Designing a Minibinder for a C2 Domain-Containing Protein

The binder covers a short, largely hydrophobic helix and the charged tail that follows it, at the C-terminus of a C2 domain-containing protein from Rhodymeniophycidae. All structures and effects on binding here are computed predictions, not measurements.

Target: MEGKLSIWIKGGSFSHSSDLYMKVLIDDKEVWKTDEKDGSSPDWDSTVVKHIKGEYEKIILKLMDEDTFSRDDVIGTVEFPICDTVSGINGSFDVKDAEDNSVGTVDVNINFEEGDVSMFDLLGSMLHKDD

Starting binder, 91 residues: SERAKYEKARQAYNDFLRKYGNDPELMARFRVLLAGMKKLAALLQSGKYTQAQKKAVINEIFAIVDELAKDPKMRAAAEGVRWLMERRFNQ

In silico complex, binder last:
């Protein structure tokens, strides 16, 4: 699959009320994260654009609880098959903890535009701000 | 802005390919840069590298950029790639 992946994380409504952020992975690699928002109804309204070229299986969103002095906790996850991005993903989706219980919903829009990806754009997407 | 600088560098790179993509001599030289960039992409995608290894490949790319920038036809694209590599140290 070769093209431009756009992930818009609009916000959510969760049972947890803390400093929340969403971590974004393609397969097992973190590619981006939102800023932290305090409360149970974060309005991140943030978009990442990644140029991709290769074989991918899924997009993973991890709801994280920010902790200044220790490793941040994973509150829950939601996964999307990468192939669903071709027709587009838009809506409100359950975020589930490790026991498959809902911890709330996240509002997202994920789209993929097929097209040639130059080596310039591929490397630009690999240069993560917080690595 | 960083976005404006990215688009300027990207445009310089794409403009070179649009203008000279059918020039076999210039493309043979540009493919040396592409090979360095591919090496870096493969290294980063592997997830199994040291910072010294990453820096060594980036320095190989800088050496190639220095060589290509001597040619006015290639300079803007080569400097665009340099900006992209340096962006990582300024973020």
């Amino acid at each position: 699959m070769e093209g431009k992946l756009s992930i818009w994380i609009k916000g959510g409504s969760f049972s947890h009320s803390s400093d929340l952020y969403m971590k974004v992975l393609i397969d097992d690699k973190e590619v981006w994260k939102t800023d932290e928002k305090d409360g149970s109804s974060p309005d991140w309204d943030s978009t990442v654009v990644k140029h991709i070229k290769g074989e991918y299986e899924k997009i993973i969103l991890k709801l994280m609880d920010e902790d200044t002095f220790s490793r941040d906790d994973v509150i829950g996850t939601v996964e999307f098959p990468i192939c669903d991005t071709v027709s587009g993903i838009n809506g409100s989706f359950d975020v589930k903890d490790a026991e498959d219980n809902s911890v709330g919903t996240v509002d997202v829009n994920i789209n993929f535009e097929e097209g040639d990806v130059s080596m310039f754009d591929l490397l630009g997407s690999m240069l993560h701000k917080d690595d | 802005s960083e976005r404006a600088k990215y688009e300027k560098a990207r445009q310089a790179y794409n403009d070179f390919l649009r203008k000279y993509g059918n020039d076999p001599e210039l493309m043979a030289r540009f493919r040396v840069l592409l090979a360095g960039m591919k090496k870096l992409a493969a290294l980063l995608q592997s997830g199994k590298y040291t910072q010294a290894q990453k820096k060594a490949v980036i320095n190989e790319i800088f050496a190639i950029v220095d060589e290509l920038a001597k040619d006015p036809k290639m300079r803007a694209a080569a400097e665009g790639v340099r900006w992209l590599m340096e962006r990582r140290f300024n973020q």

Binder helix 1 meets target F120 and D121, helix 2 lies against M119, L123 and M126, and helix 4 reaches from F120 to the tail. Substitutions are always in the binder, and the residues they contact are the target's. The starting binder is our working design until a variant improves on it.

Problem: In helix 2, K38 rests against M119 and L40 against L123. What does K38->E/L40->I do?

Solution: Predicted affinity holds steady. Both contacts persist and binder L34 reaches M119, while binder Y6 loses its hydrogen bond to D121. Gains and losses may cancel.

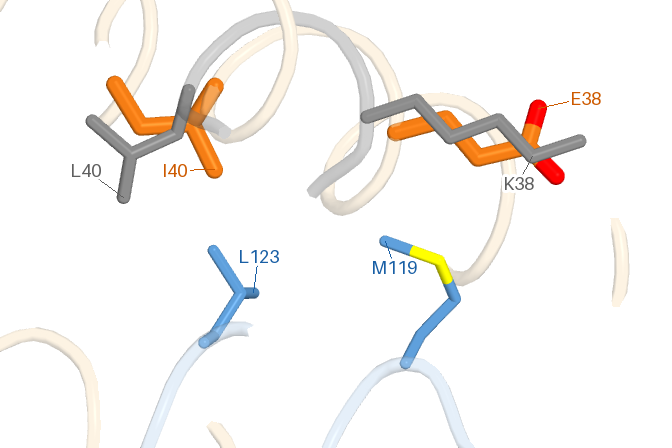
K38->E/L40->I beside M119 and L123, with old side chains gray, new ones orange and target residues blue. The close-ups each come from a single predicted structure, whose polar contacts are dashed; the description keeps to bonds found in a majority of the models.

Problem: W83, in helix 4, has no stable target contact. What if K38, on M119, changes along with it in K38->E/W83->Y?

Solution: Predicted affinity increases, and this becomes the working design. E38 stays on M119, joined by binder L34, while Y83 finds no steady partner. The contacts shift as in the previous variant, so they do not explain the gain.

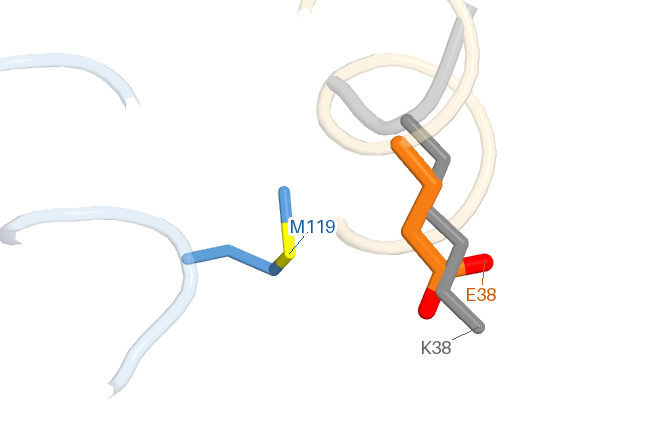
K38->E beside target M119.

Problem: Q45, in helix 2, touches M126 and makes a backbone hydrogen bond with K29. How does Q45->D fare?

Solution: Predicted affinity is about the same. The shorter aspartate keeps the bond but loses M126, suggesting that this contact is dispensable.

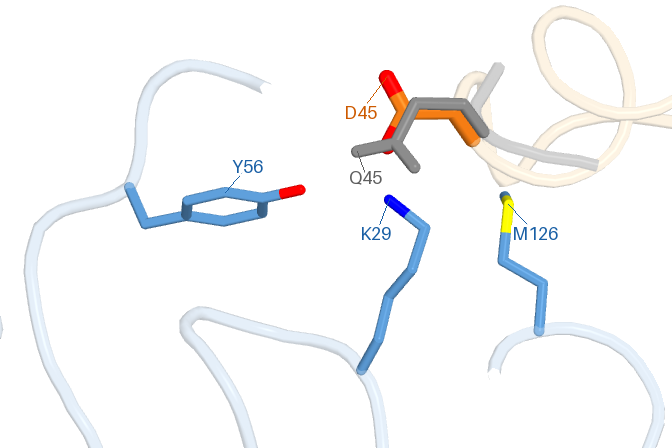
Q45->D with target K29, Y56 and M126.

Problem: In helix 4, V81 grazes F120, and M85 grazes L123 and L127. What follows from V81->T/M85->F?

Solution: Little changes in predicted affinity. T81 remains marginal, while F85 settles against both leucines, packing that apparently brings no net benefit in this pair.

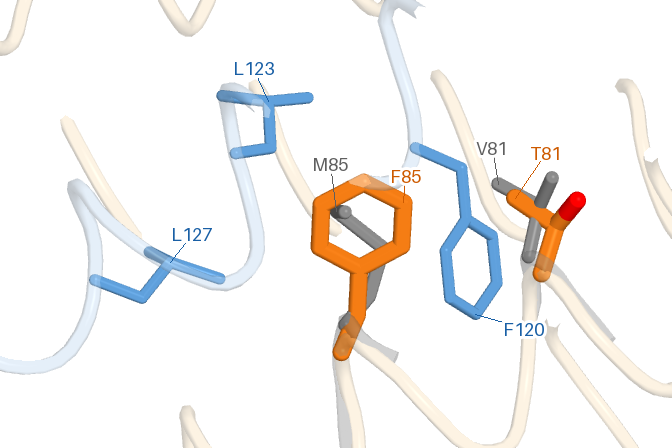
V81->T/M85->F with target F120, L123 and L127.

Problem: E38 lies against M119. What happens with E38->V?

Solution: Predicted affinity decreases sharply, and the binder can no longer be placed reliably. Short, branched valine may lack the reach of glutamate or lysine, and may suit the helix less well.

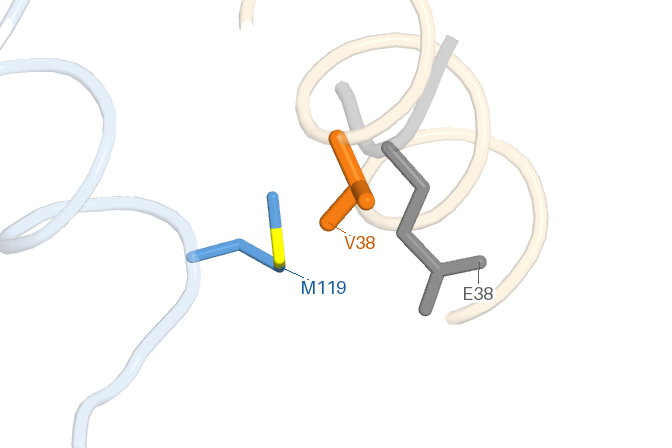
E38->V beside target M119, overlaid on the earlier design's pose.

Problem: L84, in helix 4, contacts F120 and L127. Does L84->M matter?

Solution: Predicted affinity stays level. Methionine keeps F120 and trades L127 for L123 and G124, so either hydrophobic side chain seems to serve.

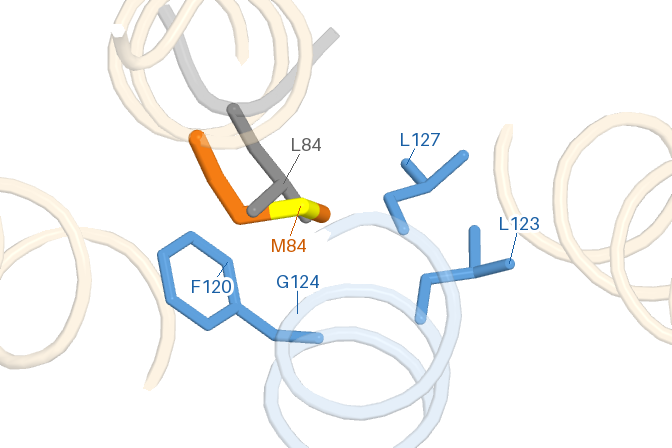
L84->M with target F120, L123, G124 and L127.

Problem: N14 in helix 1 brushes S118, and R87 in helix 4 leans on H128. What comes of N14->F/R87->K?

Solution: There is no appreciable change in predicted affinity. F14 meets S118 and D121, but K87 lets go of H128, and contacts made by binder A9, R10 and L34 are lost, perhaps offsetting the gain.

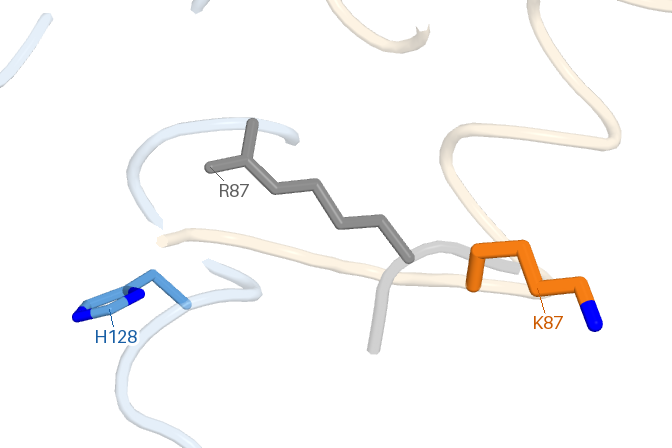
R87->K beside target H128.

Problem: R88, in helix 4, now only skims L127 and D131. What does reversing its charge with R88->E do?

Solution: Predicted affinity increases, and E88 joins the working design. It packs against L127, while binder Y6 reaches K129 and D130 and binder Y83 gains a backbone hydrogen bond with K129. A negative charge may help this lysine-bearing stretch of tail settle against the binder.

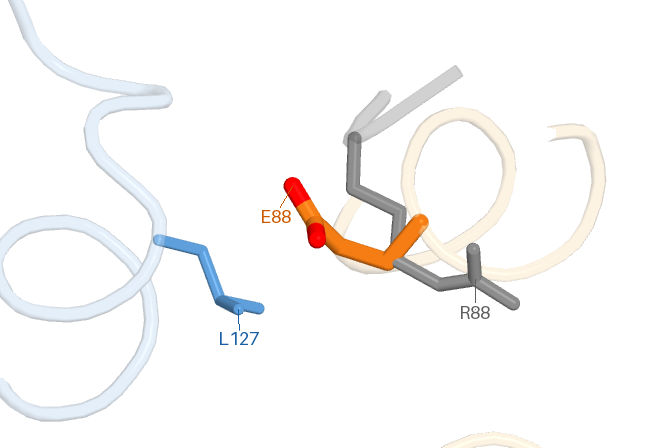
R88->E beside target L127, with the old binder overlaid on the new pose.

Problem: Y6, in helix 1, touches F120, G124, K129 and D130. What should we expect from Y6->L?

Solution: Predicted affinity decreases. Leucine retains only F120, and the bond from binder Y83 to K129 disappears. The longer aromatic side chain probably helps hold the tail.

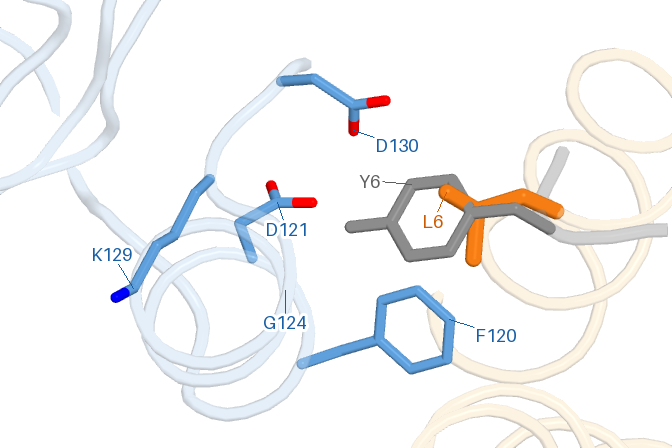
Y6->L with target F120, G124, K129 and D130.

Problem: Loop residue Y49 has no steady contact, and R87 sits near the similarly charged K129. How does Y49->P/R87->K compare?

Solution: The pair increases predicted affinity and enters the working design. P49 brushes K29 and K87 brushes K129. Binder S46 and G47 gain backbone hydrogen bonds with K29, although Y83 loses its bond to K129. Proline may shape the loop favorably, but neither substitution is tested alone.

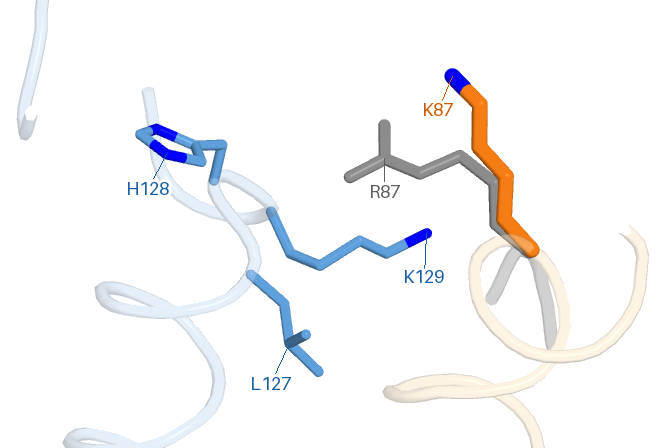
R87->K with target L127, H128 and K129.

Problem: A41, in helix 2, lightly touches M119, L122, L123 and M126. What does A41->W bring?

Solution: It brings a decrease in predicted affinity. Tryptophan contacts K53, M119, L122 and L123, but binder S46 loses its bond to K29. The bulky ring may disturb how the helix and loop sit.

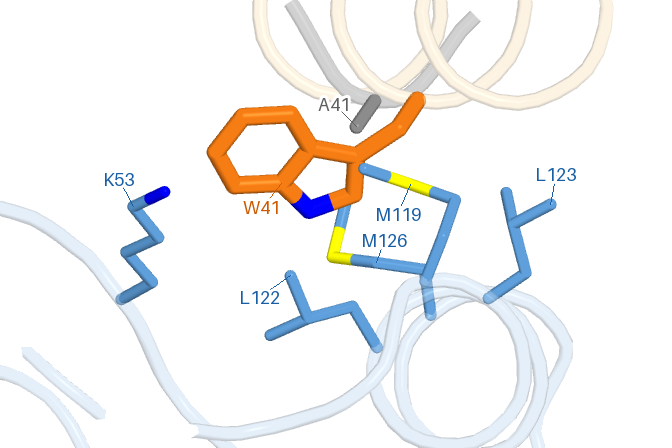
A41->W with target K53, M119, L122, L123 and M126.

Problem: L34, in helix 2, contacts M119, and E88 contacts L127. What about L34->M/E88->N?

Solution: Predicted affinity decreases greatly. M34 scarcely reaches M119, and although N88 stays on L127, binder Y6 loses D130. Looser packing, the missing charge or both could be responsible.

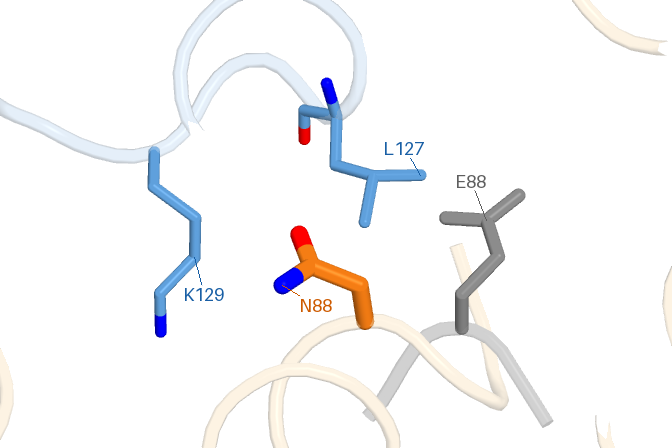
E88->N with target L127 and K129.

Problem: E38 rests on M119, and Y83 now rests on K129. Where does E38->M/Y83->H lead?

Solution: A large decrease in predicted affinity follows. Neither new residue holds a steady contact, and binder S46 loses its bond to K29. The cost cannot be assigned to one substitution.

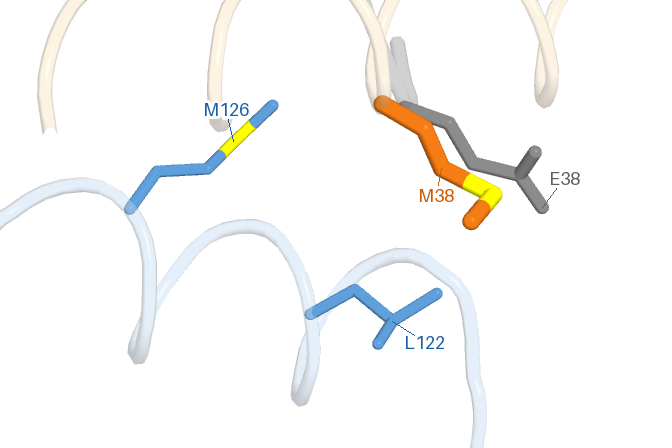
E38->M with target L122 and M126, the old binder overlaid on the new pose.

Problem: L34 and E38 both touch M119. What is the effect of L34->F/E38->A?

Solution: Predicted affinity decreases. F34 maintains contact with M119, but A38 hardly reaches it. This fits a preference for a long side chain at 38, though phenylalanine may contribute.

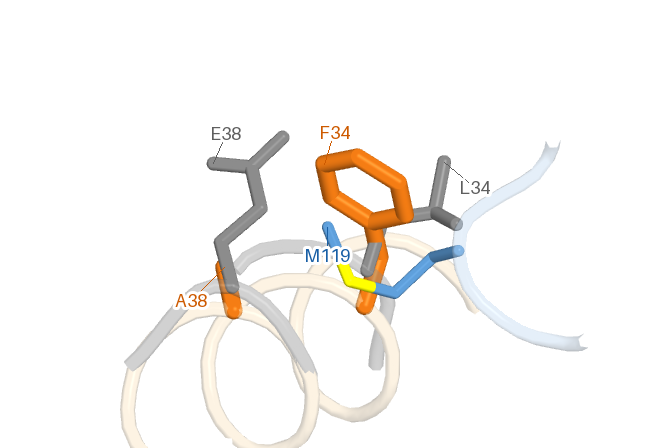
L34->F/E38->A beside target M119.

Problem: Y13, in helix 1, lies against F120. How does the design respond to Y13->S?

Solution: Predicted affinity decreases steeply, and no dependable bound arrangement emerges. Small, polar serine probably removes aromatic packing that anchors F120.

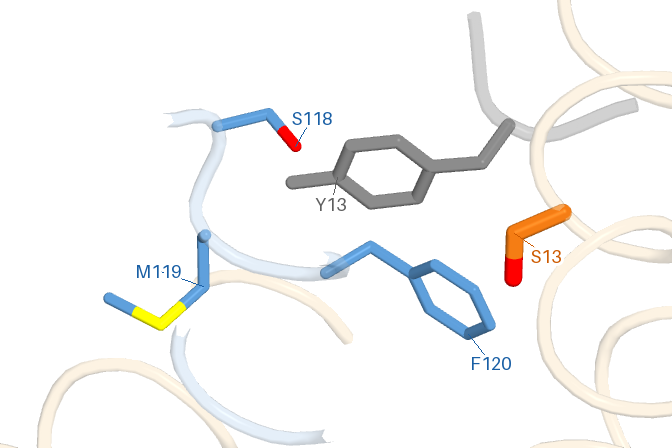
Y13->S with target S118, M119 and F120.

Problem: L40 sits against L123, while K87 grazes K129. What results from L40->A/K87->R?

Solution: This variant decreases predicted affinity. A40 nearly loses L123, and R87 still only grazes K129. Lost hydrophobic packing is a plausible cause, though the restored arginine may share the cost.

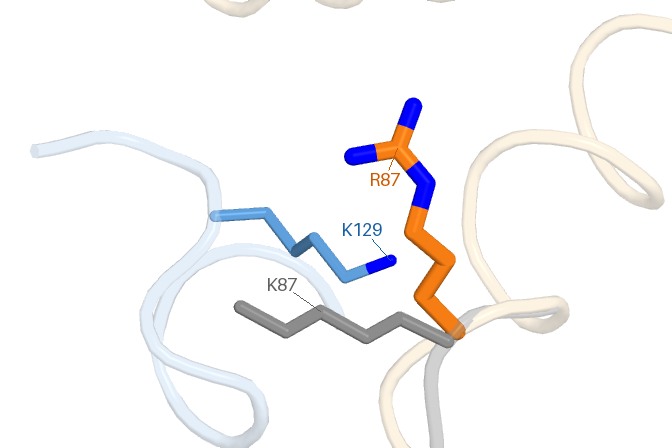
K87->R beside target K129.

Problem: Y83 contacts K129. What happens on restoring the original residue with Y83->W?

Solution: Predicted affinity is essentially unchanged, so Y83 stays. Tryptophan also lies against K129, suggesting that either large ring suffices in this setting.

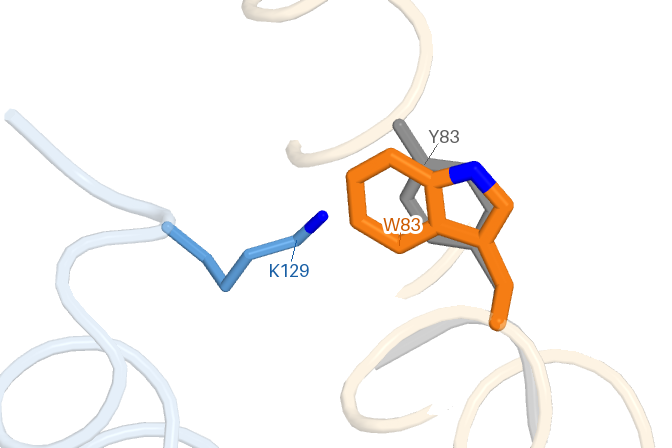
Y83->W beside target K129.

Problem: E88 contacts L127. What happens on restoring the original here, with E88->R?

Solution: The decrease in predicted affinity is large. Arginine touches L127 and H128, but binder Y6 loses K129 and D130. This supports the idea that position 88 influences how the tail lies.

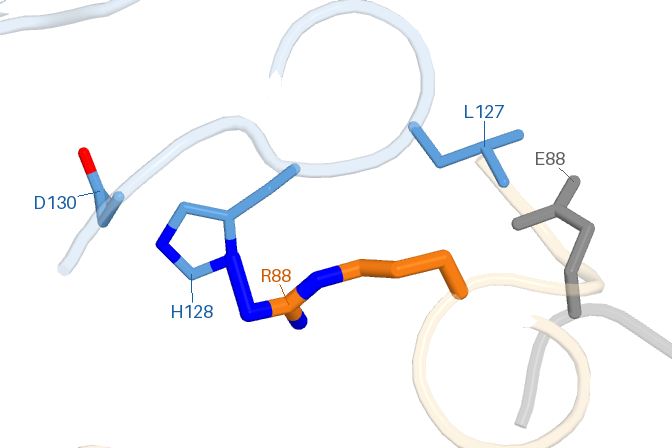
E88->R with target L127, H128 and D130.

Problem: A9, in helix 1, contacts F120, while A41 skims M119, L122, L123 and M126. What does A9->Y/A41->M do?

Solution: Predicted affinity decreases sharply. Y9 keeps F120 and M41 presses against the residues alanine skimmed, but binder S46 and G47 lose their bonds to K29. Added bulk at either position may displace the binder.

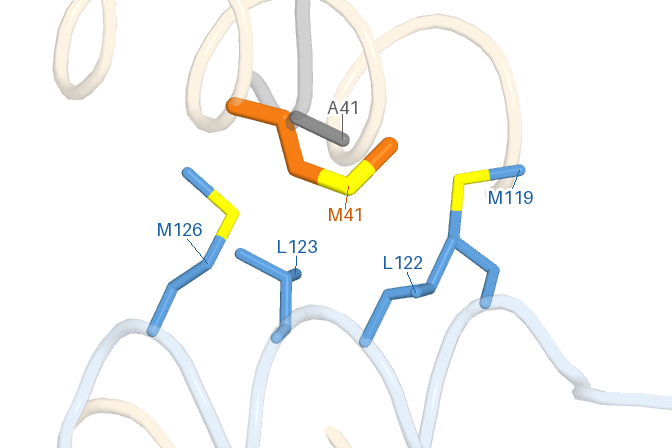
A41->M with target M119, L122, L123 and M126.

The best design carries K38->E/Y49->P/W83->Y/R87->K/R88->E. Its predicted affinity is far above that of the start, and its interface is modelled with confidence.

Final binder: SERAKYEKARQAYNDFLRKYGNDPELMARFRVLLAGMEKLAALLQSGKPTQAQKKAVINEIFAIVDELAKDPKMRAAAEGVRYLMEKEFNQ

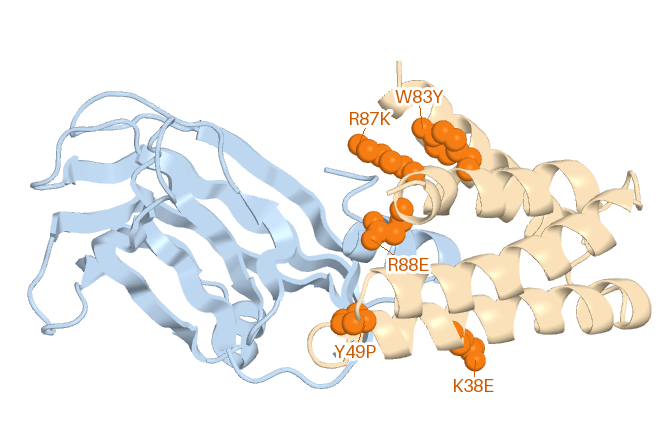
The final complex, with the target pale blue, the binder pale orange and side chains that differ from the start as orange spheres.

What, then, does this target want? On its helix, the predictions favor aromatic binder residues Y6 and Y13 against F120, with Y6 also reaching the tail. Hydrophobic binder residues at 34, 37, 40, 44 and 84 cover M119, L123, M126 and L127, and a long, charged side chain at 38 appears to suit M119. Toward the tail, the predictions favor glutamate at binder position 88 and accept tyrosine or tryptophan at 83. They also favor P49 together with K87, a pairing that comes with backbone hydrogen bonds from the binder's loop to target K29.

The predictions argue against shrinking binder Y6 or Y13, placing valine at 38 or arginine at 88, and enlarging A41, where extra contacts come with lower predicted affinity. Less certainly, since the evidence comes from paired substitutions, they favor keeping position 9 small and position 40 larger than alanine.